# A helical minibinder against an SCP2 domain protein

The starting design is a 64-residue minibinder whose two helices lie against a methionine-rich surface of its target, an SCP2 domain-containing protein from Chloroflexota.

Target sequence: MFNNVTEMFDKLRERFNAEKARGDNAVIAFDLRGEGGGAFWLQVRDGALSLGEGTPPAEADAILRAEAADLMKIMGGELNPMMAFMSGKVKVERNMGIMMKLMGWFGL

Starting design: SLSPPTTIFDLLLAVLALIAVIYKFFKELEEEGGGSEEELEEMMEEADEEFKERIEEEKEEFES

The two are predicted to dock like this:
């Protein structure tokens, strides 16, 4: 049985650039609270990607926290993305530099 | 324009676009300290435009 989370993970694996992740070792967690959200994590170990739901396999180096409803407002144009960040509705906790490595790993 | 959504996939796209937008404008926020109200409003408009552009690009990359 397939679900949207499995399909999401498959698409992330397809986009992941192991060469950009060479030498990186990090755990990143996503805490998307409220209806429609979920807890997700990714781990990179020297170019190898792992993905999952719930509790990460090790302590997260960086955490993104937000309410799912707020993210949907941003998608719908009801909430300015930078305002959401400045007001604390979207938070990046712990190591921001580690969170930014996602840009290289997934070609952002 | 957005493809027909699934809720979790839309959240993924939003998160990725937000990370990129926050990074792009984070240095301006840090260095300027917020600046004038006019400068802040301009940055927020630019961030909104960048977010929408990245969402469209991400949909093409992830849904193609």
């Amino acid at each position: 049985m397939f679900n949207n989370v499995t399909e999401m993970f498959d698409k992330l694996r397809e986009r992941f650039n192991a060469e950009k992740a060479r030498g990186d070792n990090a755990v990143i967690a996503f805490d998307l609270r409220g209806e429609g959200g979920g807890a997700f994590w990714l781990q990179v170990r020297d170019g190898a990607l792992s993905l999952g739901e719930g509790t990460p396999p090790a302590e997260a180096d960086a955490i993104l926290r937000a309410e799912a409803a707020d993210l949907m407002k941003i998608m719908g144009g009801e909430l300015n993305p930078m305002m959401a960040f400045m007001s604390g509705k979207v938070k990046v906790e712990r190591n921001m530099g580690i969170m930014m490595k996602l840009m290289g790993w997934f070609g952002l | 324009s957005l493809s027909p959504p699934t809720t979790i996939f839309d959240l993924l796209l939003a998160v990725l676009a937000l990370i990129a937008v926050i990074y792009k404008f984070f240095k301006e926020l840090e260095e300027e300290g917020g600046g004038s109200e006019e400068e802040l409003e301009e940055m927020m408009e630019e961030a909104d435009e960048e977010f929408k552009e990245r969402i469209e690009e991400e949909k093409e990359e992830f849904e193609s």

Helix 1 sets Leu11, Val15, Leu18 and Ile19 against nonpolar target residues, including Phe30, Leu32, Leu64 and Ile74. Helix 2 places Met44 and Phe51 along the target stretch from Ile74 to Met83 and ends beside target Lys11 and Arg15. All structures and binding outcomes here are computed predictions, not measurements. Each mutant is made from, and compared with, the current lead, the best design up to that point.

## Around target Pro81 and Arg15

The binder is altered by Phe51→Leu, and its predicted grip loosens greatly. The phenylalanine ring rests on target Ile74, Met75 and Pro81, whereas the mutant cannot be placed reliably on the target. Leucine is also hydrophobic, so the ring's breadth and shape probably matter.

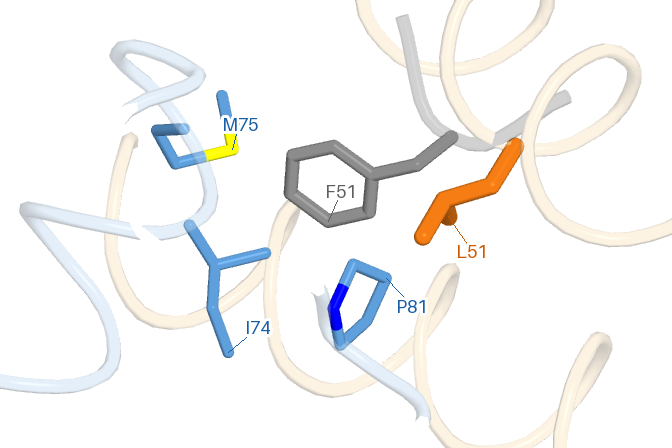
Phe51→Leu, with the old side chain gray, the new one orange, and target Ile74, Met75 and Pro81 blue. Here and below, any dashes link polar atoms that lie close in one sampled model; some don't hold up in repeat predictions, and the text doesn't count them.

In predicted binding, the Asp48→Arg mutant is severely impaired. The aspartate only grazes target Asp-facing residues Asn80 and Pro81, yet with arginine no convincing complex forms. Such light contacts do not explain so large a loss.

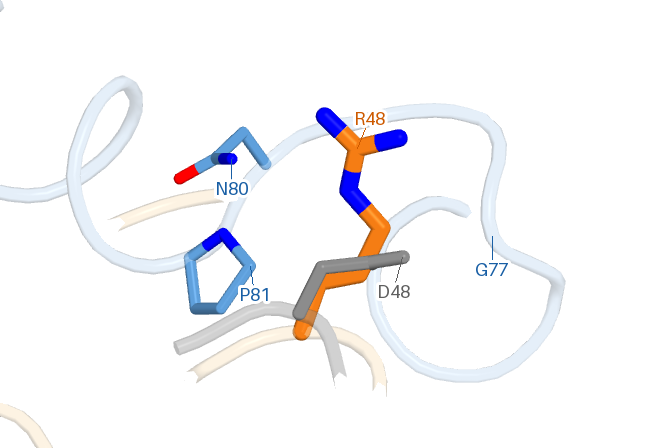
Asp48→Arg beside target Gly77, Asn80 and Pro81.

By calculation, Glu58→Val/Phe62→Leu appears neutral, and neither edit is kept. Valine gives up the glutamate's faint contact with target Arg15 and Leu108. Leucine preserves the packing and backbone hydrogen bond with target Lys11 while trading Arg15 for Met8, which may be a fair exchange.

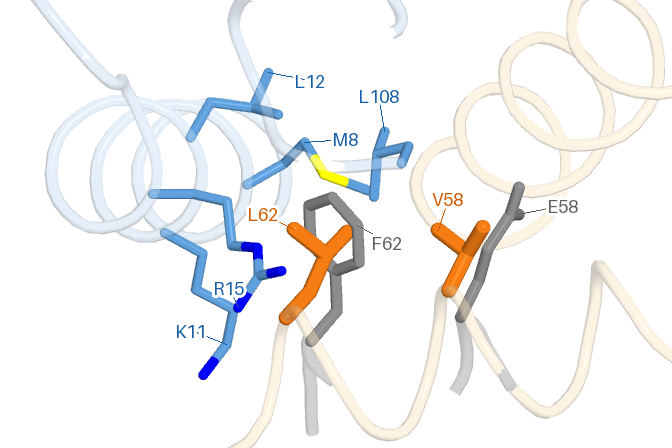
Glu58→Val/Phe62→Leu near target Met8, Lys11, Arg15 and Leu108.

## The methionine-rich face

With Val21→Leu/Met44→Thr, the modelled interaction is badly undermined, leaving no dependable binding position. Binder Met44 normally lies against target Met82 and Met83 and makes a backbone hydrogen bond to Asn80, while binder Val21 skims target Met82. Short, branched threonine may lack the reach, or leucine may crowd its neighbours; the effects cannot be separated.

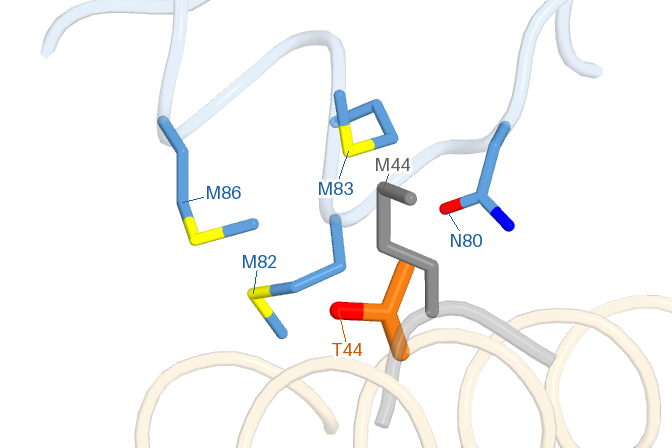
Met44→Thr with target Asn80, Met82, Met83 and Met86.

Predicted binding with Ile19→Ala worsens sharply. Isoleucine fits among target Leu64, Met99 and Leu102, and the mutant finds no reliable seat. Alanine's methyl group probably leaves this hydrophobic hollow unfilled.

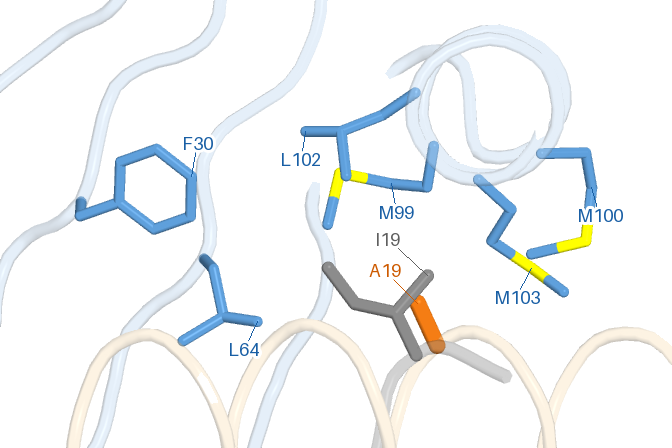
Ile19→Ala among target Leu64, Met99, Leu102 and Met103.

The binder takes Phe25→Tyr, and its computed grip stays about as it was. Either ring lies on target Met82, suggesting that the added hydroxyl is tolerated. New packing of binder Val21 and Asp48 on target Met82 and Pro81, respectively, brings no clear benefit, and the starting design remains the current lead.

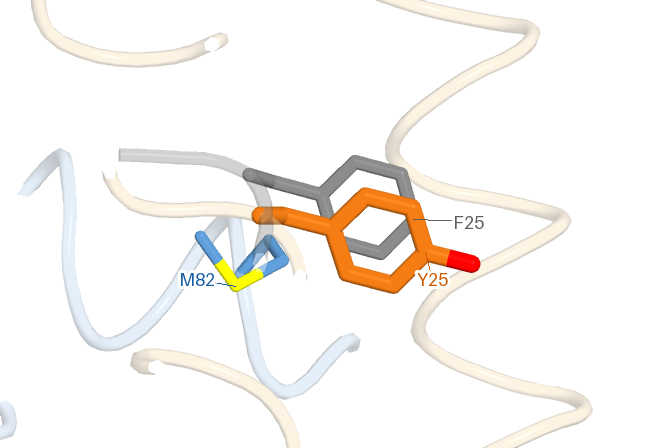
Phe25→Tyr beside target Met82.

As for binding, the Val21→Ala mutant is predicted to be greatly impaired. Valine merely brushes target Met82, so direct contact hardly explains why the complex becomes uncertain. It may instead support the binder's own packing.

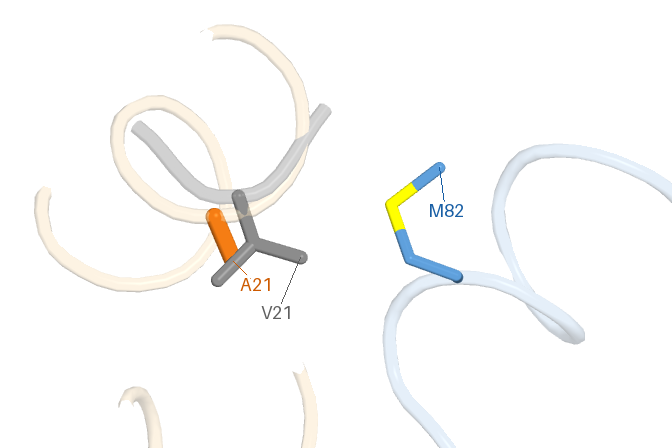
Val21→Ala beside target Met82.

In the model, Leu18→Ala/Asp48→Glu appears to compromise binding severely, and no trustworthy arrangement emerges. Truncating leucine removes the side chain that meets target Ile74, Pro81 and Val90, a plausible cause. However, binder position 48 has already proved sensitive, so the longer glutamate may contribute.

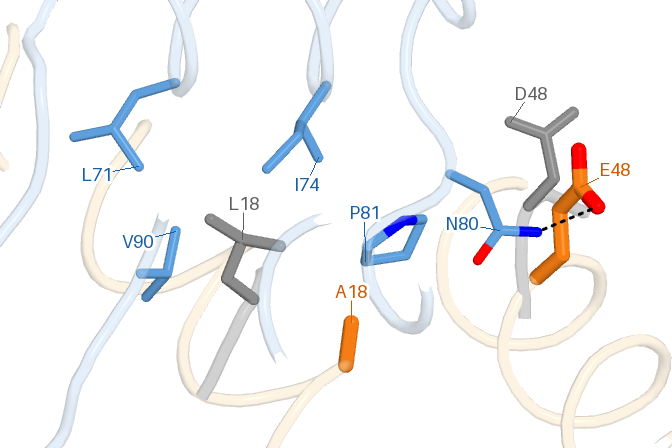
Leu18→Ala/Asp48→Glu with target Ile74, Asn80, Pro81 and Val90.

## Near the target's termini and Gly37 loop

Due to Glu58→Ala, the predicted interaction is reinforced, and this mutant becomes the current lead. Glutamate only skirts target Arg15 and Leu108, and alanine has no lasting target contact, so the benefit is probably indirect, perhaps through alanine's preference for helices. Binder Ile8, Phe9 and Leu12 gain packing on target Gly37, Met8 and Phe40, respectively, while binder Asp10 leaves target Met75 and binder Leu16 leaves target Leu108.

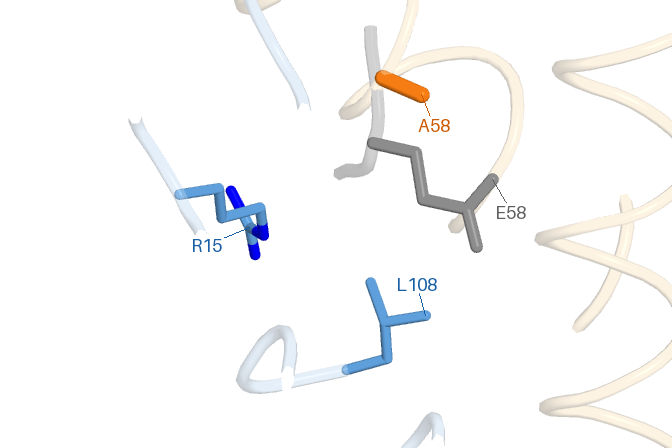
Glu58→Ala near target Arg15 and Leu108.

Binding with Thr6→Asp is expected to worsen. Neither side chain in this binder loop holds the target steadily, and binder Leu16 even regains target Leu108. The contacts leave the decline unexplained.

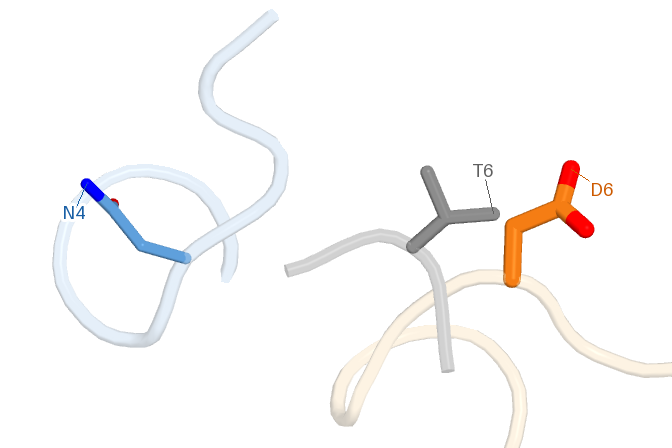
Thr6→Asp near target Asn4.

The binder is changed by Ser1→Pro/Ile8→Gln, and its modelled grip loosens. Isoleucine in the current lead touches target Asn4, Val5, Gly37 and Phe40; glutamine replaces this packing with a hydrogen bond to the target's Gly37 backbone. That bond may not repay the lost packing, although the proline, which makes no persistent target contact, could also play a part.

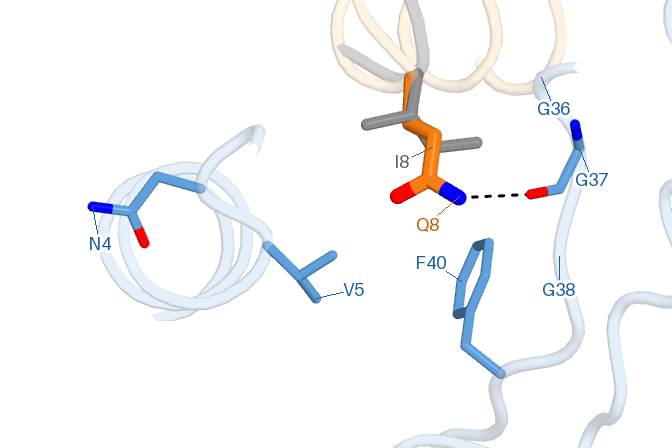
Ile8→Gln with target Asn4, Val5, Gly37 and Phe40.

In computed binding, the Leu11→Phe mutant is heavily impaired. The ring keeps target Ala68 and Leu71 and also reaches Leu32, Gly36, Gly37 and Met72, but binder Ile8 loses target Val5 and Gly37. The extra bulk seems to disturb its surroundings: touching more of a target need not mean fitting it better.

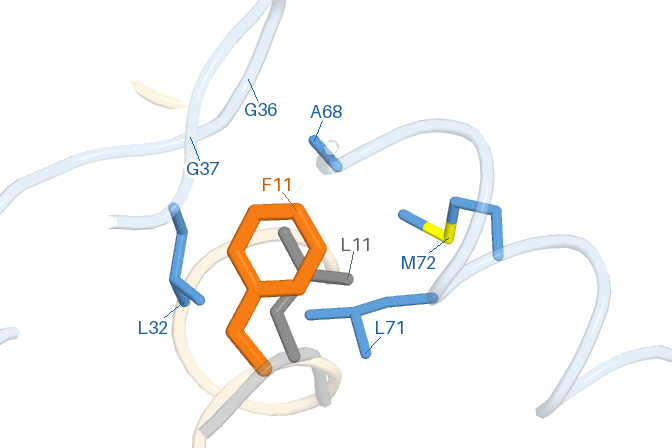
Leu11→Phe among target Leu32, Gly37, Ala68, Leu71 and Met72.

By calculation, Ile8→Ala appears to boost binding, and it joins Ala58 in the current lead. Alanine exchanges the isoleucine's partners for target Phe2 and Met8, and its backbone hydrogen-bonds to that of target Asn3. Binder Leu11 gains target Phe2 and Leu32, although binder Phe9 and Leu12 lose their recently acquired packing. A small side chain plausibly lets the main chains approach each other.

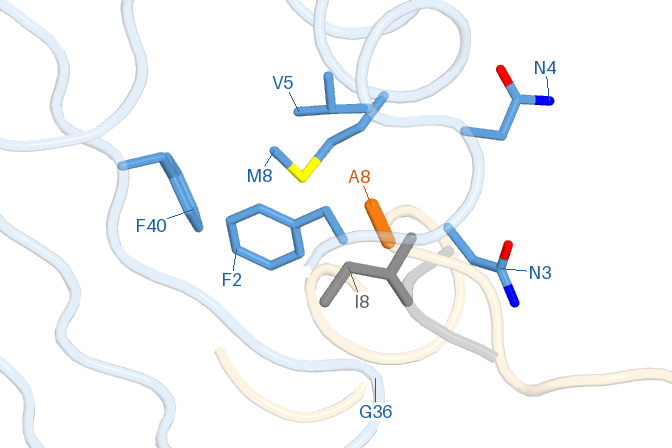
Ile8→Ala with target Phe2, Asn3, Met8 and Phe40.

## From target Met75 to Phe85

Owing to Asp48→Gln, the predicted interaction is undermined. Glutamine turns a glancing contact into a hydrogen bond with target Asn80, but contacts shift elsewhere, including losses between binder Val15 and target Leu64 and between binder Leu16 and target Met103. A hydrogen bond that competes with water may be worth too little to compensate.

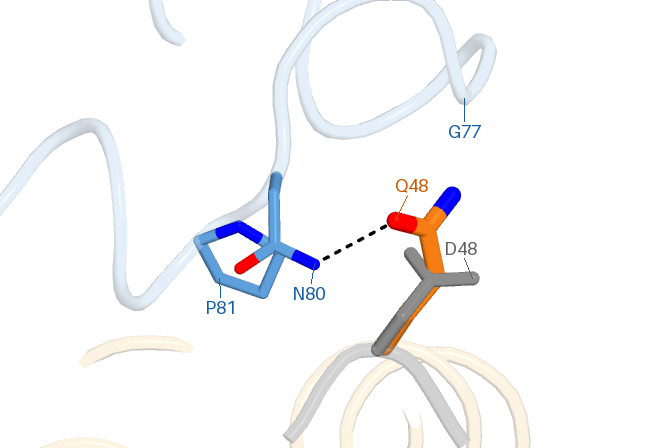
Asp48→Gln beside target Gly77, Asn80 and Pro81.

Modelled binding with Ile22→Met/Phe62→Gln worsens greatly. Methionine retains target Phe85 but loses Met96; glutamine retains target Lys11 but loses Leu12, Arg15 and Leu108. The backbone bond from binder Ala8 to target Asn3 also disappears. Both edits reduce packing, so either could be responsible.

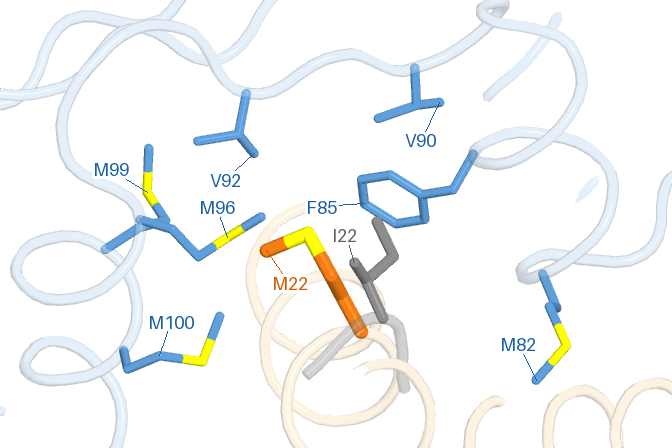
Ile22→Met among target Met82, Phe85 and Met96.

The binder is altered by Asp48→Lys/Lys52→Phe, and its predicted grip tightens; both edits enter the current lead. Lys48 settles against target Pro81, and Phe52 covers target Met75 and Gly77, where the former lysine had no steady contact. This added packing may outweigh the contacts that binder Leu40 and Ala47 lose with target Met86 and Met82. Neither edit is tested alone, so the credit belongs to the pair.

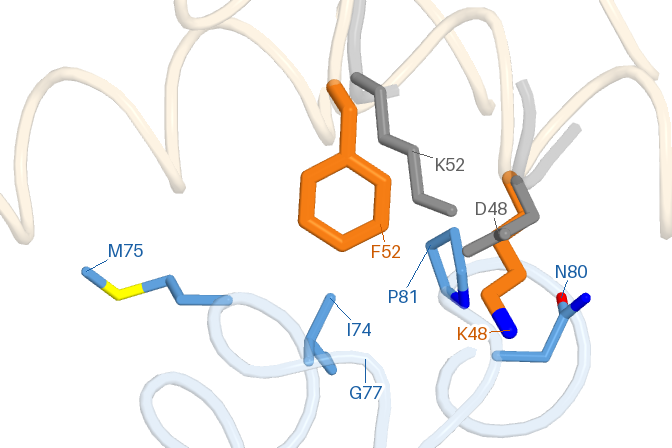
Asp48→Lys/Lys52→Phe with target Met75, Gly77, Asn80 and Pro81.

## The strands bearing target Phe30 and Leu64

In predicted binding, the Val15→Ala mutant is essentially unchanged, and it is not carried forward. Alanine keeps target Phe30 but loses Leu32 and Leu64. Binder Ile19 shifts from target Leu64 to Phe30, suggesting that local repacking absorbs the change.

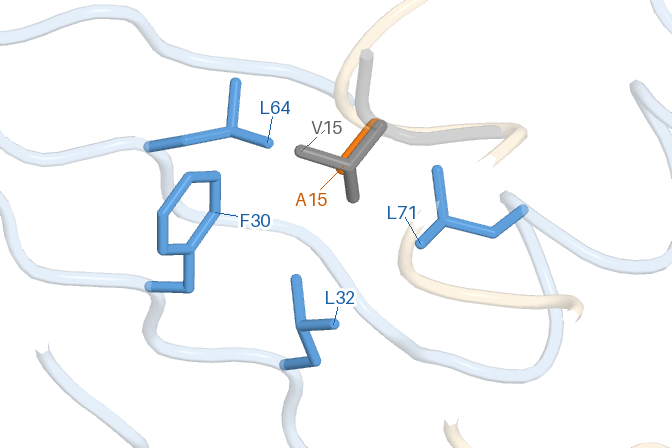
Val15→Ala among target Phe30, Leu32, Leu64 and Leu71.

In the model, Val15→Ala/Ile55→Phe appears to compromise binding. Alanine again keeps only target Phe30, while phenylalanine reaches target Met75, which the current lead's Ile55 no longer holds. Binder Ala8 gains target Phe40 but loses Phe2, Met8 and the backbone bond to Asn3. Since Val15→Ala alone is neutral, the new ring, by itself or in combination, is the likely cause.

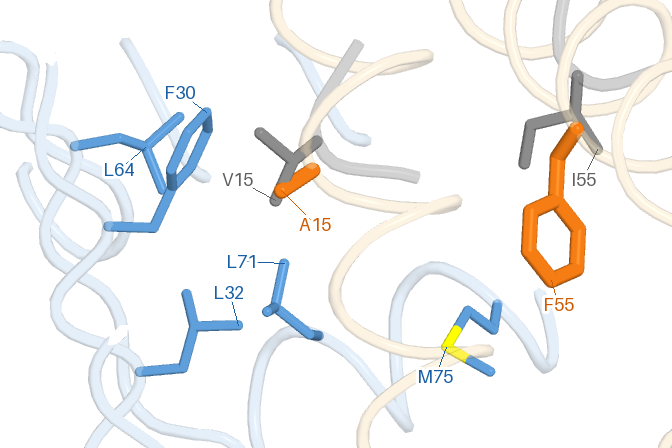
Val15→Ala/Ile55→Phe with target Phe30, Leu32, Leu64 and Met75.

## The interface as a whole

The best design overall carries Ile8→Ala/Asp48→Lys/Lys52→Phe/Glu58→Ala. It is predicted to bind far better than the starting design, with a confidently modelled interface.

Final design: SLSPPTTAFDLLLAVLALIAVIYKFFKELEEEGGGSEEELEEMMEEAKEEFFERIEEAKEEFES

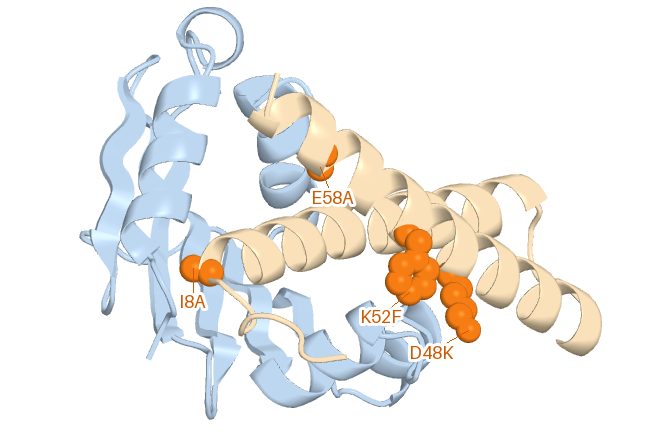
The final complex, with the target pale blue, the binder pale orange, and side chains that differ from the start as orange spheres.

The predictions favor a hydrophobic binder face with carefully sized side chains. The clearest needs are an aromatic ring at 51 against target Ile74, Met75 and Pro81, a substantial aliphatic residue at 19, valine rather than alanine at 21, and leucine rather than phenylalanine at 11. Binder Leu18, Ile22, Met44 and a nonpolar residue at 62 also seem worth keeping, though that evidence comes from paired edits. Position 15 tolerates alanine, and 25 tolerates tyrosine.

Around this core, the predictions favor alanine at binder position 8, next to the target's N-terminal backbone, alanine at 58, and Lys48 together with Phe52. They disfavor arginine or glutamine at 48, aspartate at 6, and probably glutamine at 8 and phenylalanine at 55. A new ring or hydrogen bond is best avoided where it unsettles the fit of helix 1.